# Shaping an antibody interface against ribosomal protein bS6

The target is bS6, a protein of the small subunit of the bacterial ribosome. The binder is an antibody Fv, made of VH and VL chains.

Target sequence: MITYELTVILRNKEVESLIDRVKDILKKHGAGILSDNSLGVKKLAYEIDRESEGYYLFMNAQIPPDSVKKIISEFRLNNNILRHLFVKIKKAAIA

Starting design: VH: QVQLVQSGAEVKKPGASVKVSCKASGYTFTSNLINWVRQAPGQGLEWMGWIDPGFGDTDYAQKVQGRVTMTADTSTSTAYMDLRSLRSDDTAVYYCARRGDSDGGYYFDVWGQGTTVTVSS VL: DIVMTQTPLSLSVTPGQPASISCKSSQSLVSDDGDSNLYWYLQKPGQPPQLLIYEVSNRFSGVPDRFSGSGSGTDFTLKISRVEAEDVGIYYCMQMYSPPITFGQGTKVEIK

This is the structural model for those sequences.
Amino acid sequence: MITYELTVILRNKEVESLIDRVKDILKKHGAGILSDNSLGVKKLAYEIDRESEGYYLFMNAQIPPDSVKKIISEFRLNNNILRHLFVKIKKAAIA
Amino acid sequence: QVQLVQSGAEVKKPGASVKVSCKASGYTFTSNLINWVRQAPGQGLEWMGWIDPGFGDTDYAQKVQGRVTMTADTSTSTAYMDLRSLRSDDTAVYYCARRGDSDGGYYFDVWGQGTTVTVSS
Amino acid sequence: DIVMTQTPLSLSVTPGQPASISCKSSQSLVSDDGDSNLYWYLQKPGQPPQLLIYEVSNRFSGVPDRFSGSGSGTDFTLKISRVEAEDVGIYYCMQMYSPPITFGQGTKVEIK
């Protein structure tokens, strides 16, 4: 298990359903969600797929190394996920 | 054995709708996305979208956005593609394809036999 | 949209001879982990497409070892070391890097 900070930018429509989808993708691939923060709607630095705003979701998750590639592929292949960023954490976050 | 079996051929007039079925067997229907791909006569393959039968969400190709609805009935393990406001250039063979997964990623591993839809005035 | 360009569009091969099909993408198909999201399908006459090669070079289950894929980035090749009668059909490359999922135009392979 490797700990990641995830930033996911979603289309601002049916956001509760999209958040659930993101969490389902993570869980289906064996990830443990440590925390999540909905940062809300923010202006994008530039337009993405005709959107000038996005809904920012910030998460910490423990992800099996073998699953990261599949999760990224699922996010990349979903039009409602505008951007995603995975950053490895050298030390696990301690609450 | 994993199978996808589609409904029979359809002949429609412009402006009508068509609903193609895709019945899955041999695996857990809710475990995999179902993609829809069409092929006009003598032409290549064109992706239309997918549905997740487990979660119920969909994603559509922009070319058909607003005219297509993809649904799934988990009690019958059947996916559906409903295309409305048909035009002559919707004449094609429509395939459903399961998105399978491997250690490295995703692929379309099982395809239905295809459903011919002819749109003519 | 990622445009997939195949060459040649038609290929006539003597039985037992090799065949080679090129696929070029309009942008890189390489994901963050270094893998390329490029696939090869065969559509035999009157049949749906069937998977041959996934992620550039991996043969799908049951695919004979005379089929091999190679390439990276934007340039990819499918090779058939010895073409057999059962290999007749239309070969497609496909990308699953980003939506919309797109296919090459197809390469028709025939036996002469």

The site spans two helical stretches, one carrying Arg21, Lys28 and His29 and the other running from Lys69 to Leu77, plus a loop from Asn78 to Asn80. Antibody residues are marked VH or VL, and unmarked ones belong to the target. Numbering is sequential along each chain.

Every structure and effect described here comes from a computer model's assessment of the interface, not from measurement. Each round is compared with the working design, the best variant so far.

## CDR-H2 and the light-chain loops

In round 1, what happens when VH Phe55Ser and VL Pro99Ser are made together?

Prediction: The pair is predicted to improve binding, and both replacements join the working design. VH Phe55 lies against Asp20, Arg21 and Asp24, whereas serine only grazes Arg21. VL Ser99 keeps proline's contacts with Leu77 and Asn79 and adds hydrogen bonds to Asn79 and, backbone to backbone, to Arg76. VH Trp50 also gains contacts with Arg21 and Leu77. Neither replacement can be credited alone.

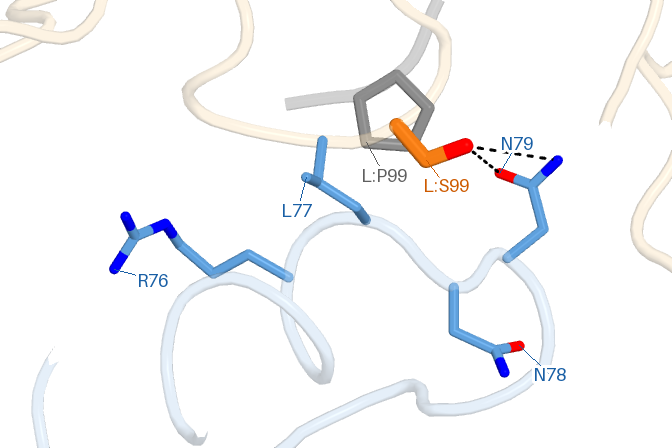
VL Pro99Ser beside Arg76, Leu77, Asn78 and Asn79, with the old side chain gray, the new one orange and target residues blue. Here and below, any dashes link polar atoms that lie close in one sampled model; the text counts only contacts that most of the models share.

How does VH Asp59Ile fare in round 2?

Prediction: It is strongly disfavored by the calculation. The aspartate rests against Asn78 and Asn79, hydrogen bonding to both the backbone and side chain of Asn79. Isoleucine's nonpolar side chain cannot make these bonds, which may explain why no reliable complex emerges.

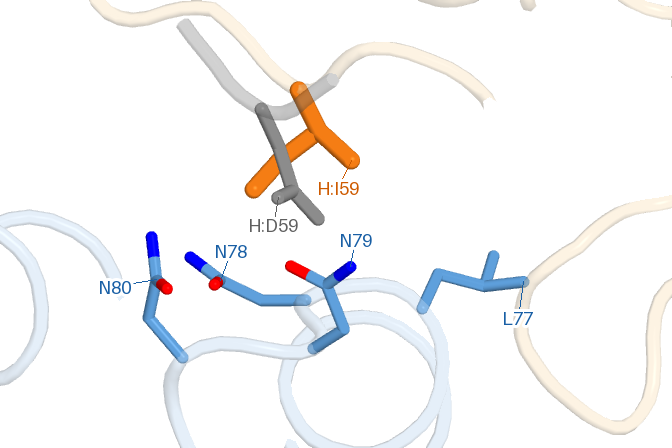
VH Asp59Ile with the target segment from Leu77 to Asn80.

What does VL Ser31Lys do in CDR-L1 in round 3?

Prediction: This replacement is predicted to diminish binding sharply. Serine lightly brushes Arg76, and with lysine the antibody's placement becomes uncertain. A long, positive side chain probably sits poorly near the positive Arg76 and Lys69.

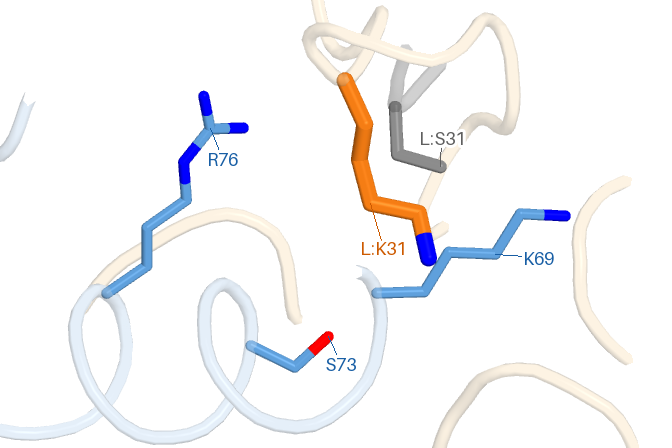
VL Ser31Lys near Lys69, Ser73 and Arg76.

## The CDR3 loops along the target helix

Round 4 brings VH Gly104Val to CDR-H3: what follows?

Prediction: Valine is predicted to impair binding. Glycine skims Lys69 and Lys70, while valine finds no consistent partner. Farther away, VH Trp50 and VH Asp52 lose their packing against Arg21, suggesting that the branched side chain shifts how the antibody sits.

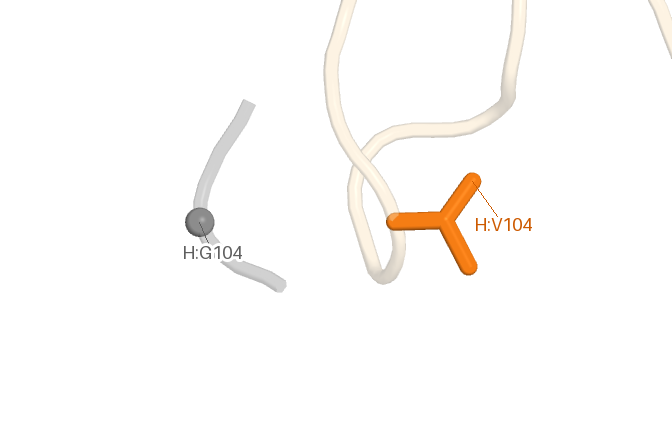
VH Gly104Val, with the old binder laid onto the new pose and no target residue close enough to draw.

What is the effect of VH Tyr106Ser in round 5?

Prediction: It is predicted to be very harmful. Tyrosine lies across Lys70, Ser73 and Glu74 and hydrogen bonds to His29 and Glu74. The variant cannot be placed with confidence. Serine retains a hydroxyl but probably lacks the reach and surface to do either job.

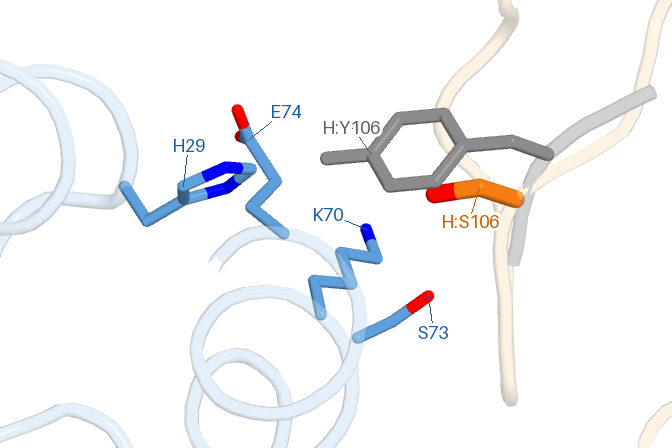
VH Tyr106Ser among His29, Lys70, Ser73 and Glu74.

How does CDR-L3 respond to VL Ser98Asp in round 6?

Prediction: The change is heavily disfavored by the calculation. Serine makes only glancing contact with Arg76 and Leu77, and aspartate leaves the binding geometry unresolved. Those faint contacts do not explain so large an effect, though burying a charge beside Leu77 could be costly.

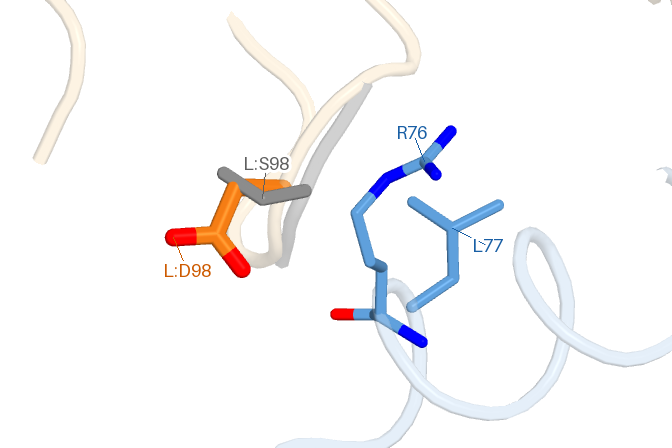
VL Ser98Asp next to Arg76 and Leu77.

In round 7, what comes of combining VH Gly104Asp with VH Gly105Ser?

Prediction: Together they are predicted to be harmless but no real help, so neither is kept. Aspartate turns a faint contact with Lys69 into packing and a salt bridge. Serine grazes Lys69 and Lys70, where glycine grazes only Lys70, and VH Asp103 gains a backbone hydrogen bond to Lys70. Added contacts need not make a better design.

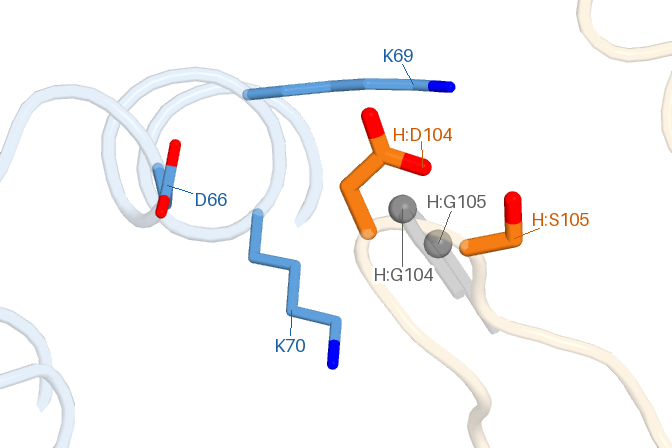
VH Gly104Asp and VH Gly105Ser with Asp66, Lys69 and Lys70.

## CDR-L1 and the CDR-H2 side

What does round 8 show for VL Asn37Tyr?

Prediction: Tyrosine is predicted to boost binding and is carried forward. In the working design, asparagine scarcely reaches Arg76, whereas the new ring settles against Lys69. An aromatic face suits the long hydrocarbon stem of lysine, which plausibly accounts for the gain.

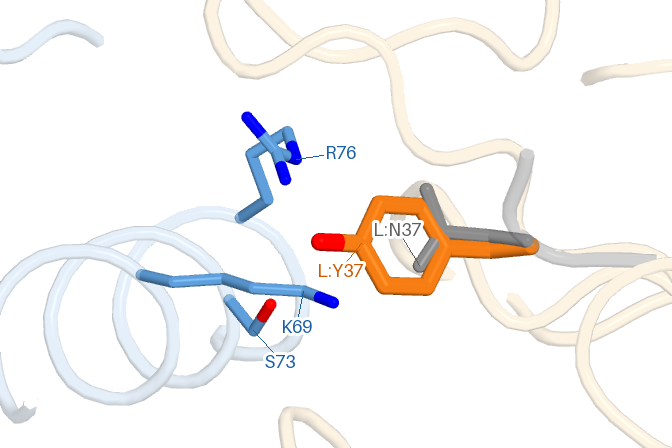
VL Asn37Tyr beside Lys69, Ser73 and Arg76.

What if round 9 makes the replacement VH Asp59Gly?

Prediction: Glycine is predicted to impair binding severely. Aspartate packs against Asn79 and bonds to its backbone, and without it the model finds no dependable arrangement. Since tiny glycine and bulky isoleucine both fare badly, the missing polar contact is a likelier cause than size.

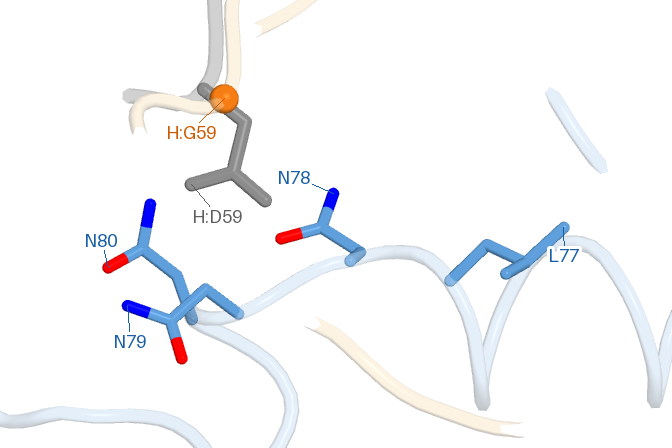
VH Asp59Gly laid onto the earlier design's pose, with Leu77 through Asn80.

How do VH Ser55Tyr and VH Gly105Phe perform together in round 10?

Prediction: This pair is predicted to be highly harmful. The serine just reaches Arg21 and the glycine just reaches Lys70, but with both rings present no trustworthy complex forms in the model. Crowding is plausible, and either replacement could be responsible.

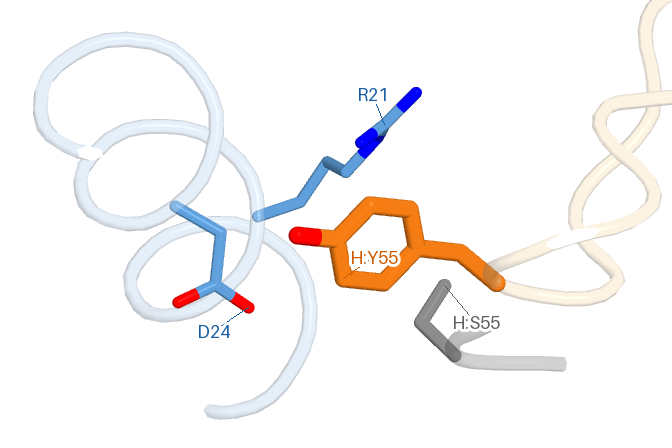
VH Ser55Tyr near Arg21 and Asp24.

Where does VH Trp50Met lead in round 11?

Prediction: Methionine is predicted to diminish binding greatly. Tryptophan links two parts of the site, leaning on Arg21 while hydrogen bonding to the Leu77 backbone. Methionine has neither a flat ring nor a side-chain donor, a likely reason why its complex remains uncertain.

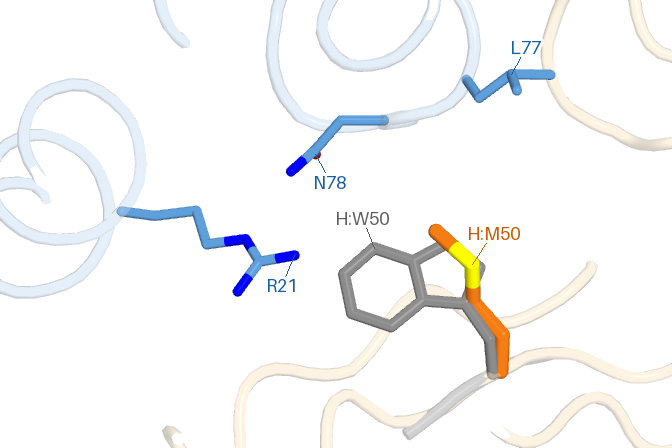
VH Trp50Met laid onto the earlier design's pose, with Arg21, Leu77 and Asn78.

## CDR-H3 and the surrounding contacts

In round 12, what difference does VH Gly105Thr make?

Prediction: Threonine is predicted to be helpful and enters the working design. It only skims Lys69 and Lys70, much as glycine skims Lys70, so the benefit may be indirect. VH Ser55 gains a hydrogen bond to Arg21, VH Asp101 packs against Lys70, and VL Tyr37 against Arg76. Meanwhile, VH Ser102 loses its backbone bond to Lys70, and VL Asp35 its packing against Lys69.

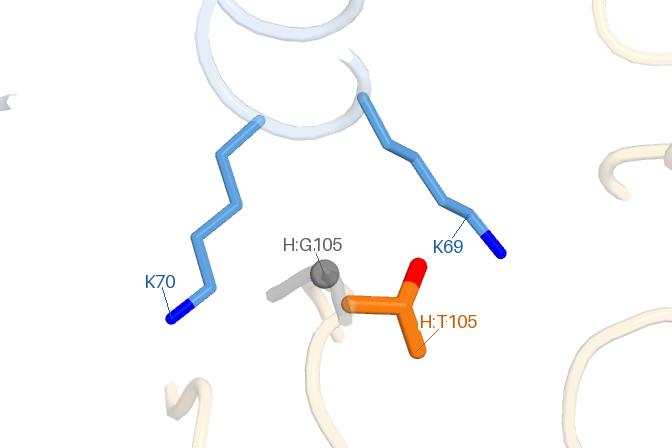
VH Gly105Thr alongside Lys69 and Lys70.

How does VH Tyr106Ser behave in this updated background, in round 13?

Prediction: Once more it is strongly disfavored by the calculation. Tyrosine still bonds to His29 and Glu74 while covering the helix, and serine again yields no convincing placement. The neighboring threonine does not appear to compensate.

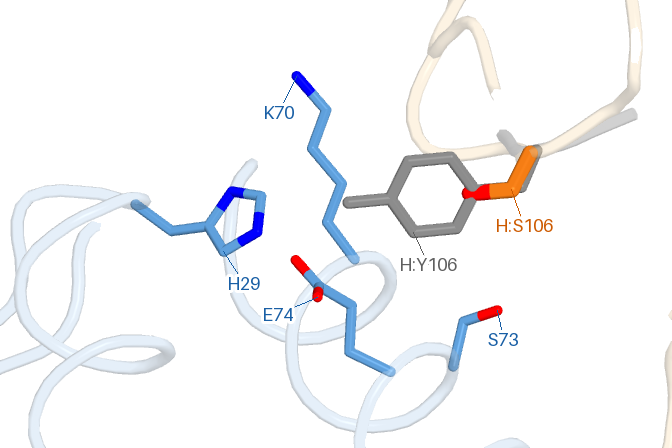
VH Tyr106Ser with His29, Lys70, Ser73 and Glu74.

What does VH Gly104Asp do as a single replacement in round 14?

Prediction: It is predicted to leave binding about the same, so glycine stays. Aspartate again packs against Lys69 and forms a salt bridge. VH Ser102 and VH Asp103 gain backbone bonds to Lys70, and VL Asp35 regains its packing against Lys69. However, VH Ser55 loses its bond to Arg21 and VH Asp101 its packing against Lys70, so gains and losses may cancel.

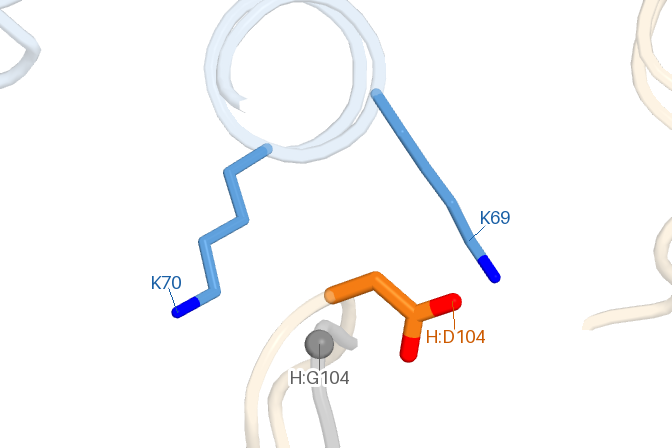
VH Gly104Asp near Lys69 and Lys70.

Round 15 pairs VH Arg99Thr with VL Tyr37Thr: what is the result?

Prediction: The combination is predicted to impair binding greatly. The arginine forms a salt bridge with Glu74, despite lying near the positive Lys28, and the tyrosine rests on Lys69 and Arg76. No reliable structure results. Threonine may be too short for either role, but the two effects cannot be separated.

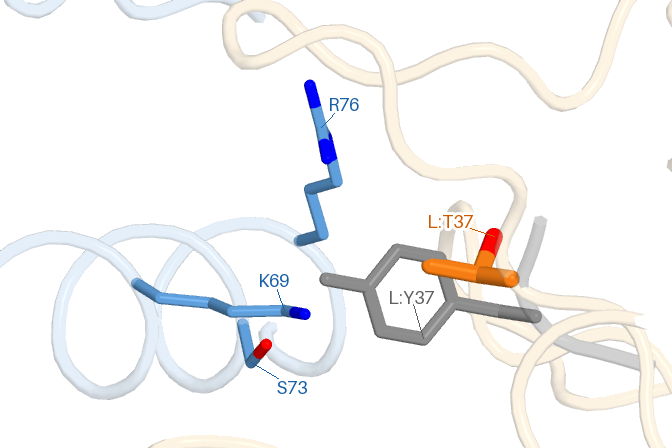
VL Tyr37Thr with Lys69, Ser73 and Arg76.

How does VH Thr105Ser compare in round 16?

Prediction: Serine is predicted to diminish binding. It hydrogen bonds to Lys69, which threonine merely brushes, and VL Asp35 gains packing there. Yet VH Ser55 loses its bond to Arg21 and VL Ser99 its backbone bond with Arg76. Threonine's extra methyl group may favor a loop shape that suits the wider interface.

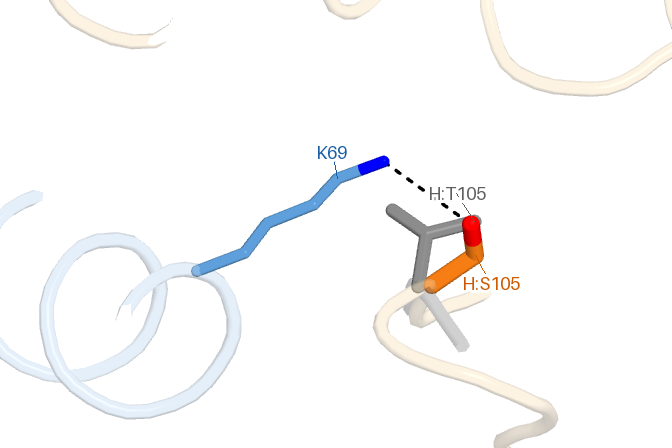
VH Thr105Ser beside Lys69.

What happens with VH Asp59Arg in round 17?

Prediction: Arginine is predicted to be very harmful. Aspartate's hold on Asn79 gives way to an unresolved complex. Like isoleucine and glycine, arginine offers no side-chain acceptor, suggesting that this position needs one for the Asn79 backbone.

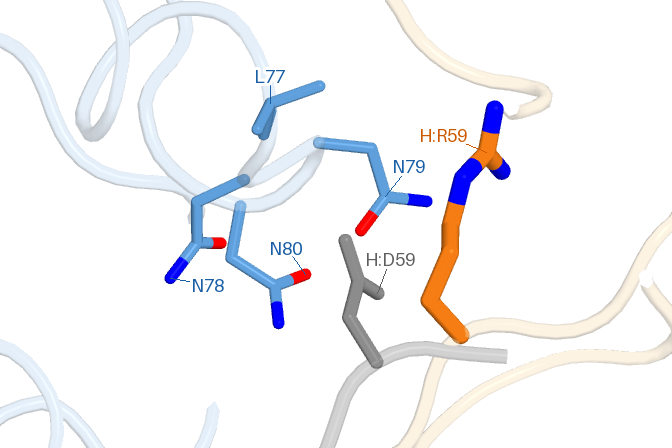
VH Asp59Arg with Leu77, Asn78, Asn79 and Asn80.

In round 18, how is VH Tyr106Gln received?

Prediction: Glutamine is sharply disfavored by the calculation. It could in principle hydrogen bond to His29 or Glu74 as tyrosine does, yet the model cannot settle on a placement. Taken with serine, this suggests that polarity alone cannot replace a ring spanning Lys70, Ser73 and Glu74.

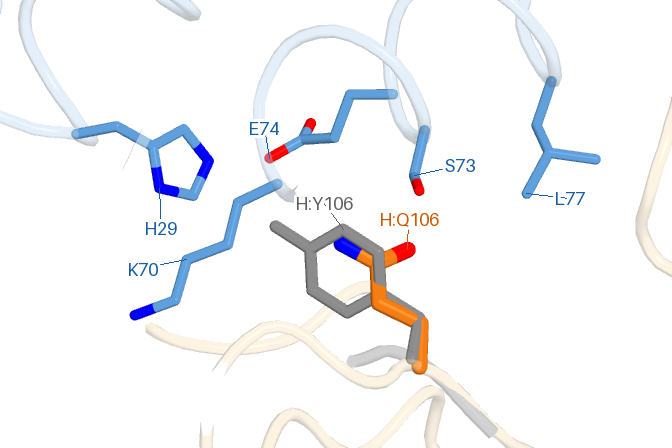
VH Tyr106Gln among His29, Lys70, Ser73, Glu74 and Leu77.

## The whole interface

The best design is the one from round 12, carrying VH Phe55Ser, VH Gly105Thr, VL Asn37Tyr and VL Pro99Ser. It is predicted to bind far better than the start, and its modelled interface is moderately confident.

Final design: VH: QVQLVQSGAEVKKPGASVKVSCKASGYTFTSNLINWVRQAPGQGLEWMGWIDPGSGDTDYAQKVQGRVTMTADTSTSTAYMDLRSLRSDDTAVYYCARRGDSDGTYYFDVWGQGTTVTVSS VL: DIVMTQTPLSLSVTPGQPASISCKSSQSLVSDDGDSYLYWYLQKPGQPPQLLIYEVSNRFSGVPDRFSGSGSGTDFTLKISRVEAEDVGIYYCMQMYSSPITFGQGTKVEIK

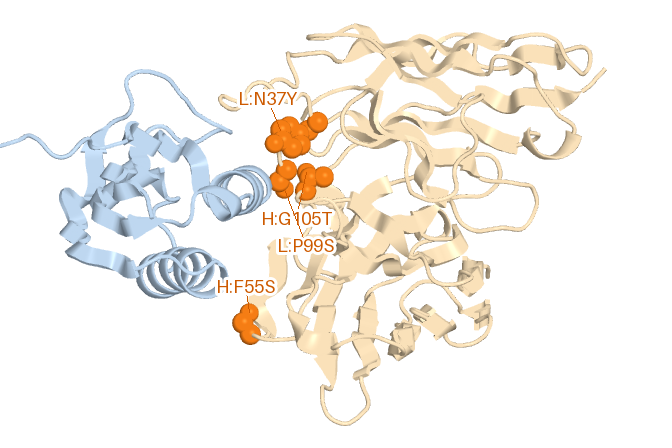
The whole final complex, with the target pale blue, the binder pale orange and side chains that differ from the start as orange spheres.

The predictions favor aromatic side chains at three positions: VH Trp50 between Arg21 and Leu77, VH Tyr106 along the helix by Glu74, and VL Tyr37 against Lys69 and Arg76. They also favor aspartate at VH 59, bonded to the Asn79 backbone.

Around these, the modelled interface matches charges. VH Asp52 and VH Asp57 meet Arg21, VH Asp101 meets Lys70, VL Asp35 and VL Glu55 meet Lys69, and VH Arg99 meets Glu74, though none is tested alone. CDR-L3 adds backbone hydrogen bonds to Arg76. Small polar residues complete the favored design: threonine at VH 105 and, as a pair, serines at VH 55 and VL 99.

The calculations argue against replacing VH Trp50, VH Asp59 or VH Tyr106. They also disfavor lysine at VL 31, aspartate at VL 98, valine at VH 104, rings at VH 55 and VH 105 together, and threonines at VH 99 and VL 37 together. An extra salt bridge from VH 104 to Lys69 brings no predicted gain, so judge each new contact by what happens across the whole interface.